The target was an SUKH superfamily protein from Streptomycetaceae.

Target sequence: MTDLSSIAAFLGRPAPVDDADAYEELEGKWGLRLPEDFKDLTLAYGDQSIAGYLTIFGPELYRDGHPESMREALERSRWIPHPILPSAGGMLHWGHTPYSDQLFLVPRPDGRWTVSAWVLTHAEWIDYELTCVEWLRAALAEEVAAEWLPAWEGNFDLD

Starting minibinder sequence: MVKRKKVDLDIEDFKIALDLAESQEKFYSKHFGHSKKYKEHYEEFLKKLKKMYKKLLKKLKRR

This is the structural model for those sequences.
């Protein structure tokens, strides 16, 4: 069970979750297991945008096929160093901003999945070496990504 | 530890960026409605992208 209290301090307590198998169909289709911390995080806070800016994908968006429409364009680019799931060995595309910044989780040899971002307006690929929960807490606290995410100024509304 | 890698964007990259901008606009229309904040950010993004493109064209003319 992933501890989300550090996220809840910013975003508030999540709605009760009663779908432990929300990702079962996707995992079956893709032939892999997604990280438990990601599934817990996005079941609680995914399929929403933070402050109308940072969109985090969750079970409903993946079930709807998002972000598949973006995958071909991103894989065609020279911006990213990895393929994107469901492509073999790919990273997970799990969020974006209105400025077309893209959030990824990269599977590492030790079994961890760590956050990377493509920040389009800076033309930069960034590896954070943080899990999704660690990264999101740090981003909300303005400890990472402050150069490309907004100053939140206490606005953590979910919509 | 944070590691960064800069990419030197070319004309093809801007074509890809516009394709992605279109996809994201459709996404916002379909899934989150037309939040005023999203609209303002999206418009500022397109303006910034256009500015970056003009800078690239100017750089190429100097060749």
């Amino acid at each position: 069970m992933t501890d989300l209290s550090s996220i809840a301090a910013f975003l508030g307590r999540p709605a009760p979750v009663d779908d432990a198998d929300a990702y079962e169909e996707l995992e079956g289709k893709w032939g892999l297991r997604l990280p438990e911390d990601f599934k817990d995080l996005t079941l609680a806070y995914g399929d929403q945008s933070i402050a109308g800016y940072l969109t985090i994908f969750g079970p409903e968006l993946y079930r709807d096929g998002h972000p598949e429409s973006m995958r071909e364009a991103l894989e065609r680019s020279r911006w990213i160093p990895h393929p994107i799931l469901p492509s073999a060995g790919g990273m997970l595309h799990w969020g974006h901003t209105p400025y077309s910044d893209q959030l990824f989780l990269v599977p590492r040899p030790d079994g961890r999945w760590t956050v990377s971002a493509w920040v389009l307006t800076h033309a930069e690929w960034i590896d954070y070496e943080l899990t999704c929960v660690e990264w999101l807490r740090a981003a909300l606290a303005e400890e990472v990504a402050a150069e490309w995410l907004p100053a939140w100024e206490g606005n953590f509304d979910l919509d | 530890m944070v590691k960064r890698k800069k990419v030197d964007l070319d004309i093809e990259d801007f074509k890809i960026a516009l394709d992605l901008a279109e996809s994201q606009e459709k996404f916002y229309s379909k899934h989150f409605g037309h939040s005023k904040k999203y609209k303002e950010h999206y418009e500022e993004f397109l303006k910034k992208l256009k500015k970056m493109y003009k800078k690239l064209l100017k750089k190429l003319k100097r060749r």

All structures and outcomes here came from computational prediction rather than measurement, and real binding may differ.

## Variant 1

The binder mutations p.Lys3Ile, p.Ile16Leu and p.Gln24Ser were predicted to weaken binding relative to the starting design, which remained the current lead. Gln24, in the binder's first helix, had hydrogen-bonded to target Thr97, Ser100 and Gln102. The shorter serine only rested against target His96, a plausible source of the loss. Nearby Leu16 lacked isoleucine's contact with target Arg76, while Ile3 preserved the backbone bond to target Asp127.

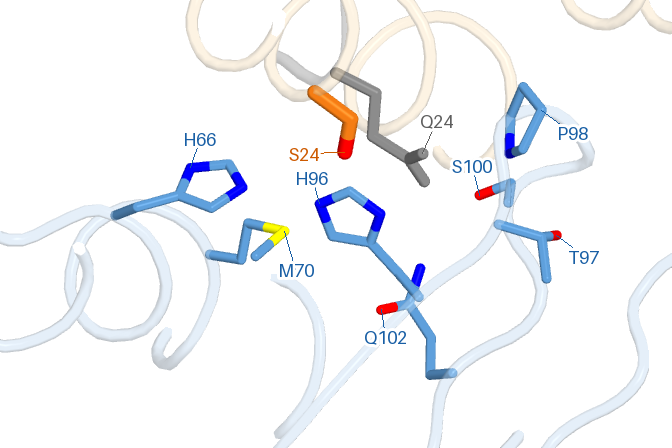
p.Gln24Ser near target Met70, His96, Ser100 and Gln102, with the old side chain in gray, the new one in orange and target residues in blue. These views use one predicted model apiece and draw its polar contacts as dashes; the text follows the consensus of the predictions, so the two can differ.

## Variant 2

Combining p.Lys3His, p.Arg4Tyr and p.Val7Glu, all in the binder's strand, was computed to be strongly unfavorable. The strand's backbone bonds to target Ala123, Trp125 and Asp127 disappeared, as did Arg4's salt bridges to target Glu124 and Glu147. Val7 had lain against target Trp79 and Trp118, an aromatic surface poorly suited to a charge, and glutamate found no stable partner. The disrupted strand pairing probably explained the size of the setback.

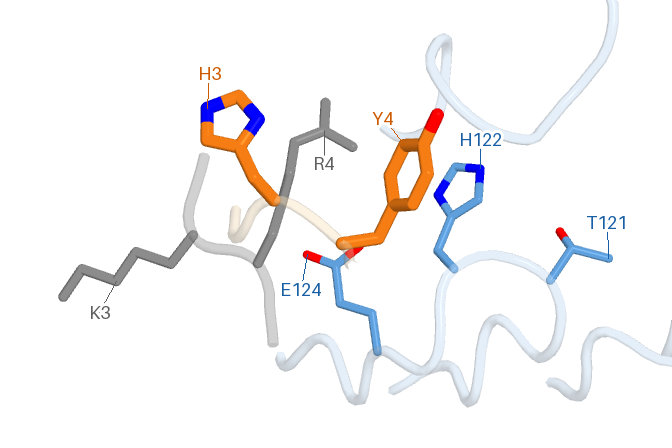
p.Arg4Tyr and p.Lys3His near target Thr121, His122 and Glu124, with the old binder overlaid on the new pose.

## Variant 3

Binding was predicted to weaken with p.Lys6Ile, p.Phe32Leu and p.Glu44Met. Binder Phe32, late in the first helix, had nestled among target Asp47, Gln48, Thr55, Leu61 and Asp159. Leucine only grazed this patch, suggesting that it needed a broader side chain. In the binder's strand, Ile6 lacked lysine's hydrogen bond to the backbone of target His122, while Met44 in the second helix still touched target Tyr99.

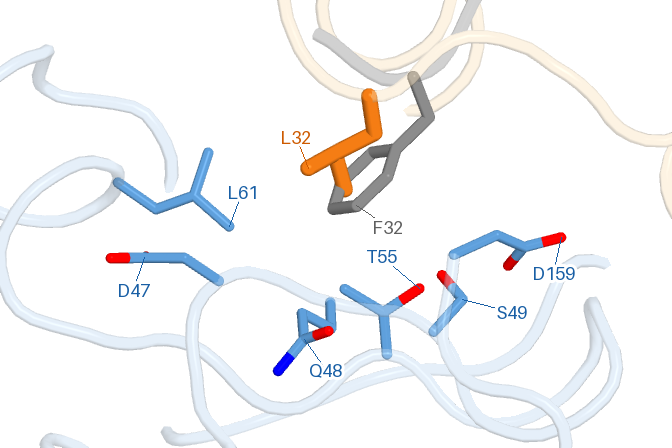
p.Phe32Leu beside target Asp47, Gln48, Thr55, Leu61 and Asp159.

## Variant 4

The set p.Arg4Tyr, p.Leu9Pro and p.Leu20Phe was computed to be highly unfavorable. Binder Tyr4 hydrogen-bonded to target Glu147 but could not replace arginine's salt bridges. Pro9, in the loop after the strand, lost contact with target Trp118. In the first helix, Phe20 exchanged leucine's contacts with target Ala73, Leu74 and Trp79 for His96 and Ser100, perhaps because the ring did not fit the original hydrophobic site.

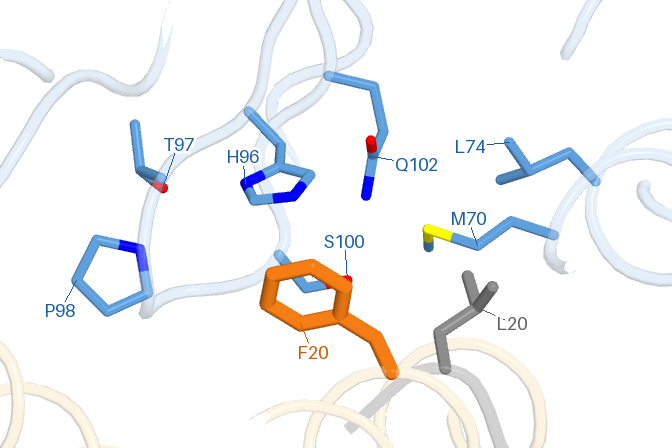
p.Leu20Phe with target Met70, Leu74, His96 and Ser100.

## Variant 5

Together, p.Val2Lys, p.Phe27His and p.Tyr38Phe were predicted to weaken binding. Binder Phe27, in the first helix, had contacted target Thr55, Leu61, His66 and His96, whereas the more polar histidine met only His66 and Ser69. Phe38 in the binder's second helix retained target Pro98 but lost Gly52, and Lys2 touched target Tyr128 as valine had. No single mutation could be held responsible.

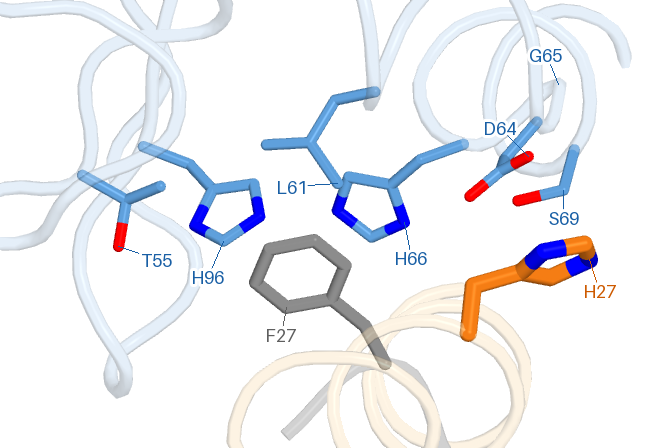
p.Phe27His among target Thr55, Leu61, His66, Ser69 and His96.

## Variant 6

A variant carrying p.Arg4Trp, p.Phe32Tyr and p.Lys37Phe was predicted to weaken binding greatly. Binder Trp4 left arginine's acidic partners for target Leu120 and Thr121, and the strand lost its pairing with target Trp125 and Asp127. Binder Tyr32 bonded to the backbone of target Asp47 and Gln48 but gave up Thr55 and Leu61. New packing of binder Phe37 on target Tyr53 apparently could not offset the displaced strand.

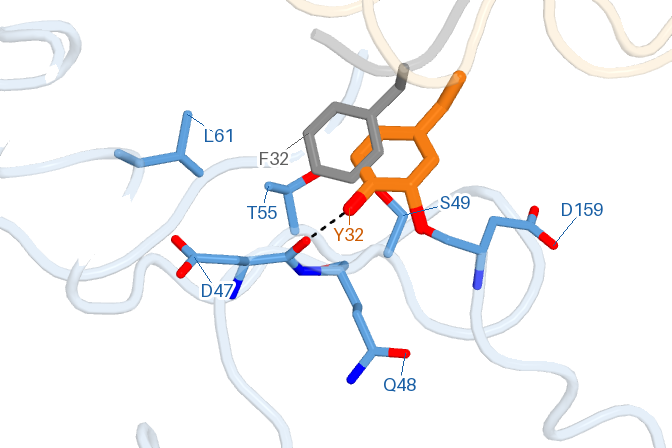
p.Phe32Tyr near target Asp47, Gln48, Thr55 and Leu61.

## Variant 7

With p.Gln24Ile, p.His41Tyr and p.Phe45His, predicted binding was essentially unchanged, and the starting design stayed the current lead. Binder Ile24 lost glutamine's hydrogen bonds but packed against target Met70, His96, Pro98 and Ser100. In the second helix, Tyr41 kept histidine's partners, while His45 traded contacts with target Leu120 and Thr121 for hydrogen bonds to Ser100 and the Tyr99 backbone. Gains and losses may have cancelled.

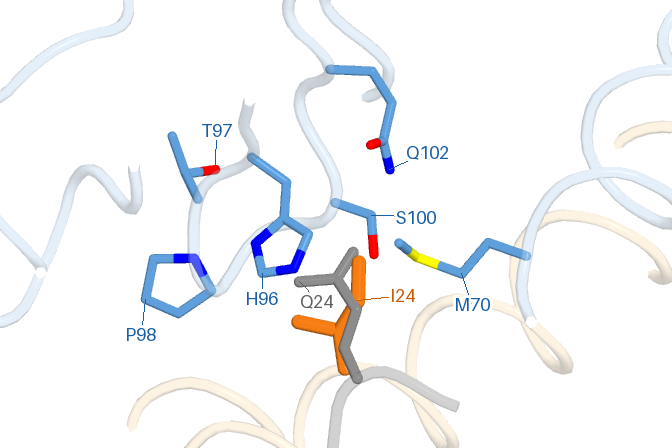
p.Gln24Ile beside target Met70, His96, Pro98 and Ser100.

## Variant 8

The first-helix mutations p.Ile16Lys, p.Ser23Ile and p.Phe27Ala were predicted to strengthen binding, and all were carried forward in the current lead. Binder Ile23 packed on target Met70, a hydrophobic partner that serine had only brushed. Lys16 and Ala27, however, shed most of their predecessors' contacts, and the binder's salt bridges from Asp10 and Asp19 were lost. Binder Gln24 and Tyr28 gained hydrogen bonds to target His96 and Ser49, respectively. Removing the ring at position 27 may have let the helix settle differently, although the contacts only partly explained the gain.

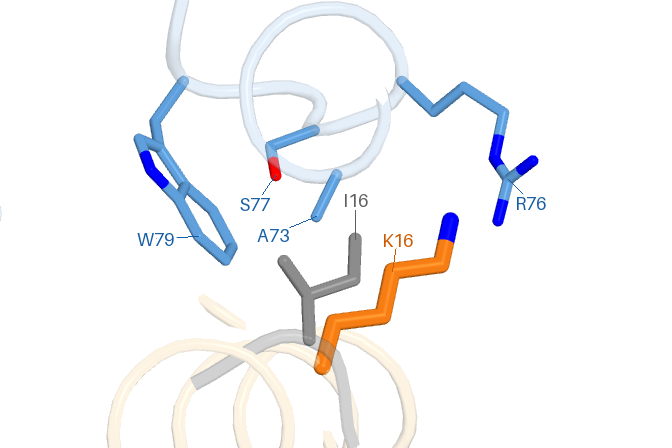
p.Ile16Lys near target Ala73, Arg76, Ser77 and Trp79.

## Variant 9

Adding p.Val2Arg, p.Leu9Phe and p.Phe45His was computed to be favorable, and this variant became the current lead. Near the binder's N terminus, Arg2 extended beyond valine's partner, target Tyr128, to Ile126 and Val144, and hydrogen-bonded to the Glu143 backbone. Binder Phe9 kept leucine's contacts with target Trp79, Trp118 and Ala123, offering a ring to an aromatic surface. Binder His45 again bonded to target Ser100 and the Tyr99 backbone, which phenylalanine's side chain cannot do. Any of these could have contributed.

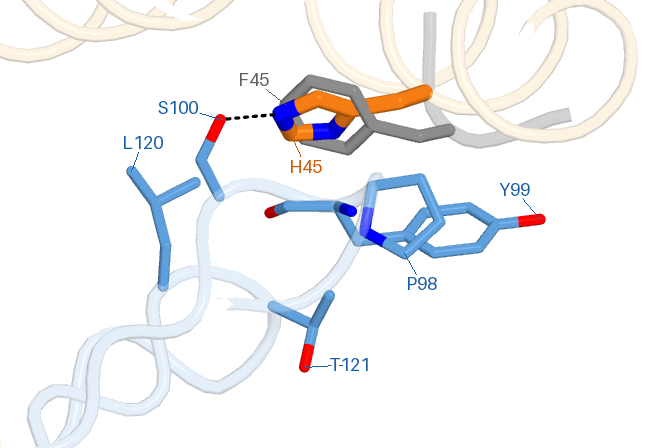
p.Phe45His with target Tyr99, Ser100, Leu120 and Thr121.

## Variant 10

Against the current lead, p.Lys5Asn, p.Ala27Met and p.Leu60Glu were computed to be strongly unfavorable. Binder Asn5 kept the backbone bond to target Trp125, and position 60 had no lasting target contact before or after. Binder Met27 pressed against target His66, but Ile23 lost target Met70, and Arg2 lost target Glu143 and Val144. Bulk at position 27 might have shifted the helix, though these changes did not clearly account for so large a drop.

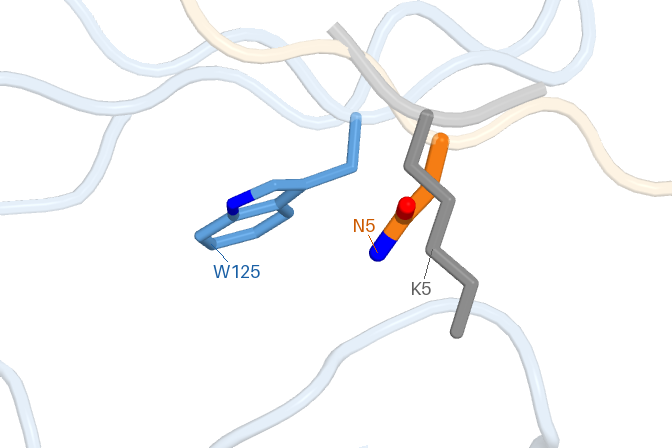
p.Lys5Asn beside target Trp125.

## Variant 11

The combination of p.His31Lys, p.His41Tyr and p.Glu44Asp was computed to be neutral and was not retained. Binder Lys31, in the first helix, replaced a hydrogen bond to target Asp64 with salt bridges to Glu60 and Asp64. Binder Tyr41 lost histidine's hydrogen bond to target Tyr99, while Asp44 gained one. Exposed charge pairs compete with water, which may be why the new ones brought no evident benefit.

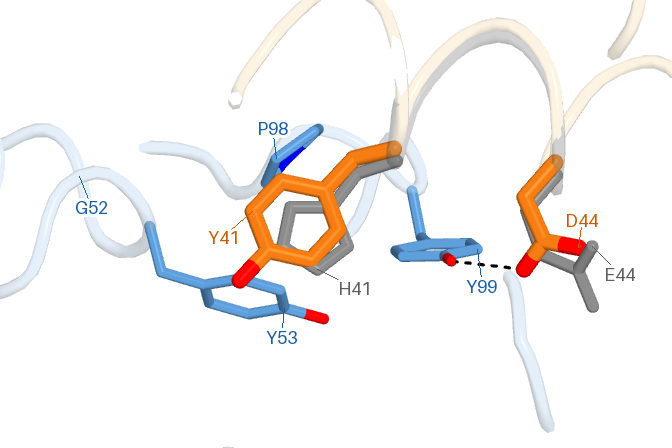
p.His41Tyr and p.Glu44Asp near target Tyr53, Pro98 and Tyr99.

## Variant 12

Predicted binding weakened sharply with p.Asp10Glu, p.Ala27His and p.His45Met. Binder Met45 packed on target Tyr99 and Leu120 but lacked histidine's hydrogen bonds. Binder His27 gained bonds to target His66 and the Asp64 backbone, while loop residue Glu10, like aspartate, scarcely reached target Arg78. The result was consistent with a preference for a polar ring at position 45, a small residue at 27, or both.

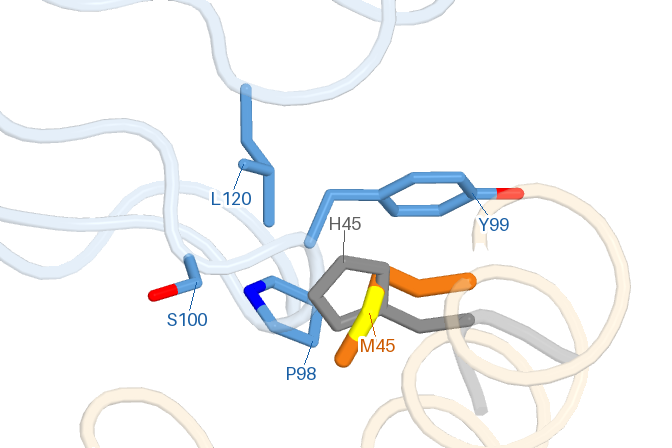
p.His45Met beside target Tyr99, Ser100 and Leu120.

## Variant 13

Introducing p.Arg4Ser, p.Lys37Glu and p.Glu44Gln made little difference to predicted binding, so the current lead stood. Binder Ser4 hydrogen-bonded to target Glu124, and binder Arg2 left target Glu143 and Val144 to take over the salt bridges to Glu124 and Glu147. Arg4 thus seemed dispensable when another arginine could serve this acidic patch. Binder Glu37 remained peripheral, and Gln44 added a hydrogen bond to target Tyr99.

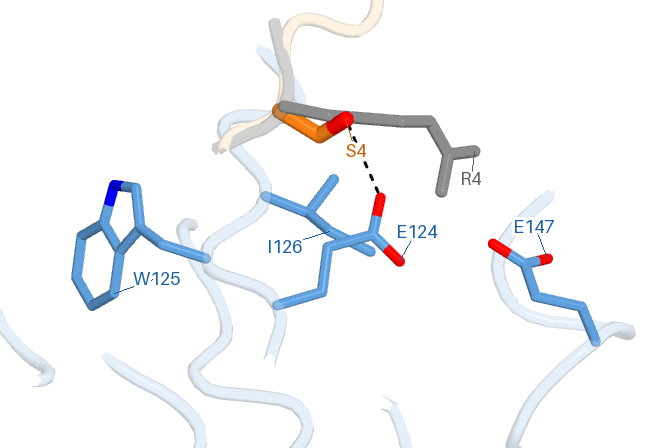
p.Arg4Ser with target Glu124, Ile126 and Glu147.

## Variant 14

The mutations p.Lys3Tyr, p.Ile23Leu and p.Gln24Tyr were predicted to weaken binding substantially. Binder Tyr3 and Leu23 preserved their predecessors' contacts with target Asp127 and Met70, respectively. Binder Tyr24 still packed in its site but lost the hydrogen bonds to target His96, Thr97 and Gln102. Since isoleucine had been tolerated here in variant 7, the ring's size may have mattered as well as the missing bonds.

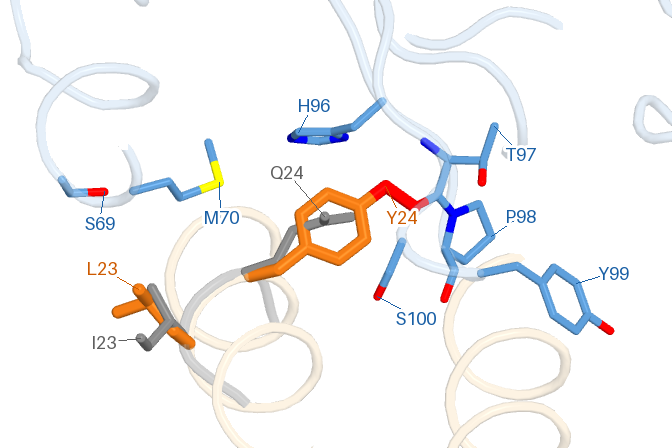
p.Gln24Tyr and p.Ile23Leu near target Met70, His96, Thr97 and Ser100.

## Variant 15

A variant with p.Arg2Val, p.Val7Phe and p.Tyr28Phe was computed to be unfavorable. Reverting binder position 2 removed its reach to target Glu143 and Val144. Binder Phe7 added packing on target Arg78 and Trp79, and Phe28 exchanged the hydrogen bond to target Ser49 for contacts with Thr55, His66 and His96. The extra packing apparently did not make up for the lost interactions.

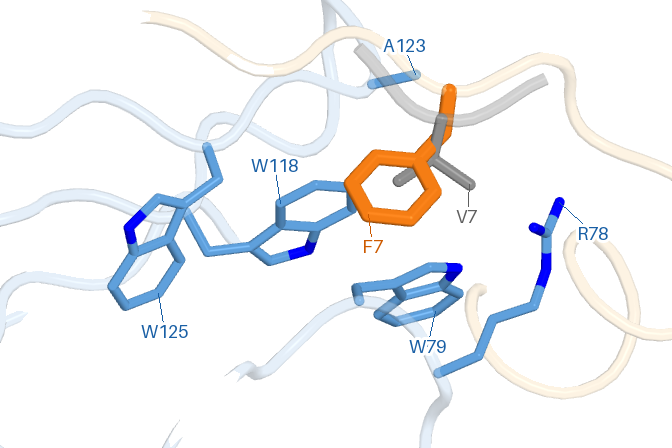
p.Val7Phe among target Arg78, Trp79, Trp118 and Ala123.

## Variant 16

In the first helix, p.Asp13Asn, p.Ala21Val and p.Gln24Asn were computed to be markedly unfavorable. Uncharged binder Asn13 still bonded to target Trp79 but lost the salt bridge to Arg78. Binder Asn24 kept glutamine's hydrogen bonds, yet both it and Leu20 lost contact with target Met70. Binder Val21, like alanine, made only glancing contact. The missing charge and the reduced packing were both plausible causes.

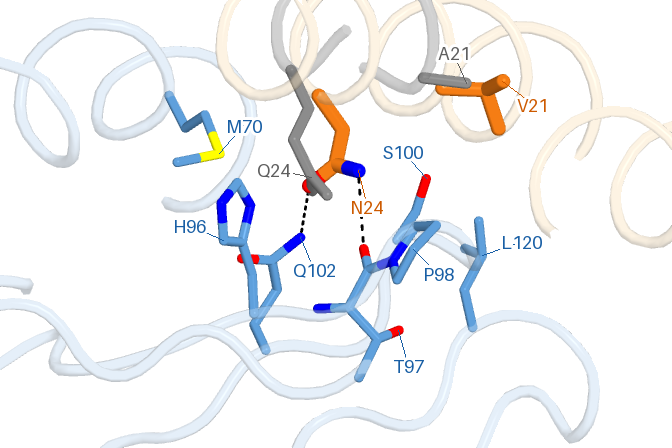
p.Gln24Asn and p.Ala21Val near target Met70, His96, Ser100, Gln102 and Leu120.

## Overall lead

Variant 9 was the best design, with a confidently modelled interface and much stronger predicted binding than the start. It carried p.Val2Arg, p.Leu9Phe, p.Ile16Lys, p.Ser23Ile, p.Phe27Ala and p.Phe45His.

Final sequence: MRKRKKVDFDIEDFKKALDLAEIQEKAYSKHFGHSKKYKEHYEEHLKKLKKMYKKLLKKLKRR

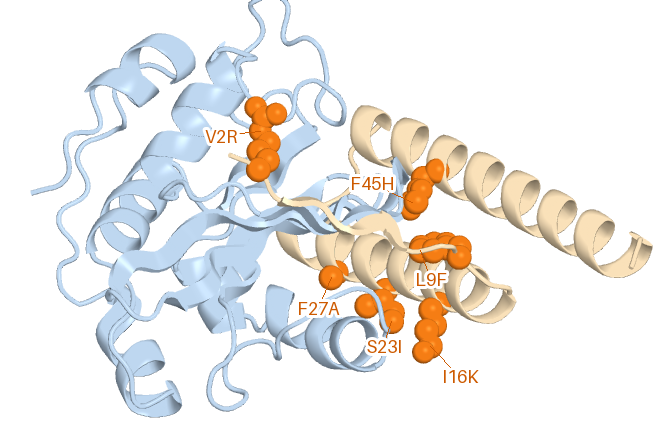
The final complex, with the target in pale blue, the binder in pale orange and side chains differing from the start as orange spheres.

Mutations were always tested in groups, so preferences at single positions remained inferences. The predictions favored a binder strand paired with target Ala123, Trp125 and Asp127, with arginine at binder position 2 or 4 facing target Glu124 and Glu147. They also favored hydrophobic side chains at binder positions 7 and 9 against target Trp118, and an acid at 13 for target Arg78.

Along the binder's helices, the models favored aliphatic residues at 20 and 23 against target Met70, and alanine at 27. Position 24 appeared to need a medium-sized side chain that reached target Met70, with glutamine also bonding to His96, Thr97 and Gln102. Phenylalanine suited binder position 32 near target Thr55 and Leu61, and histidine suited 45 beside target Tyr99 and Ser100.

The predictions argued against aromatic residues at binder positions 4, 20 and 24, a charge at 7, proline at 9, shortening Gln24 to serine or asparagine, and restoring bulk at 27.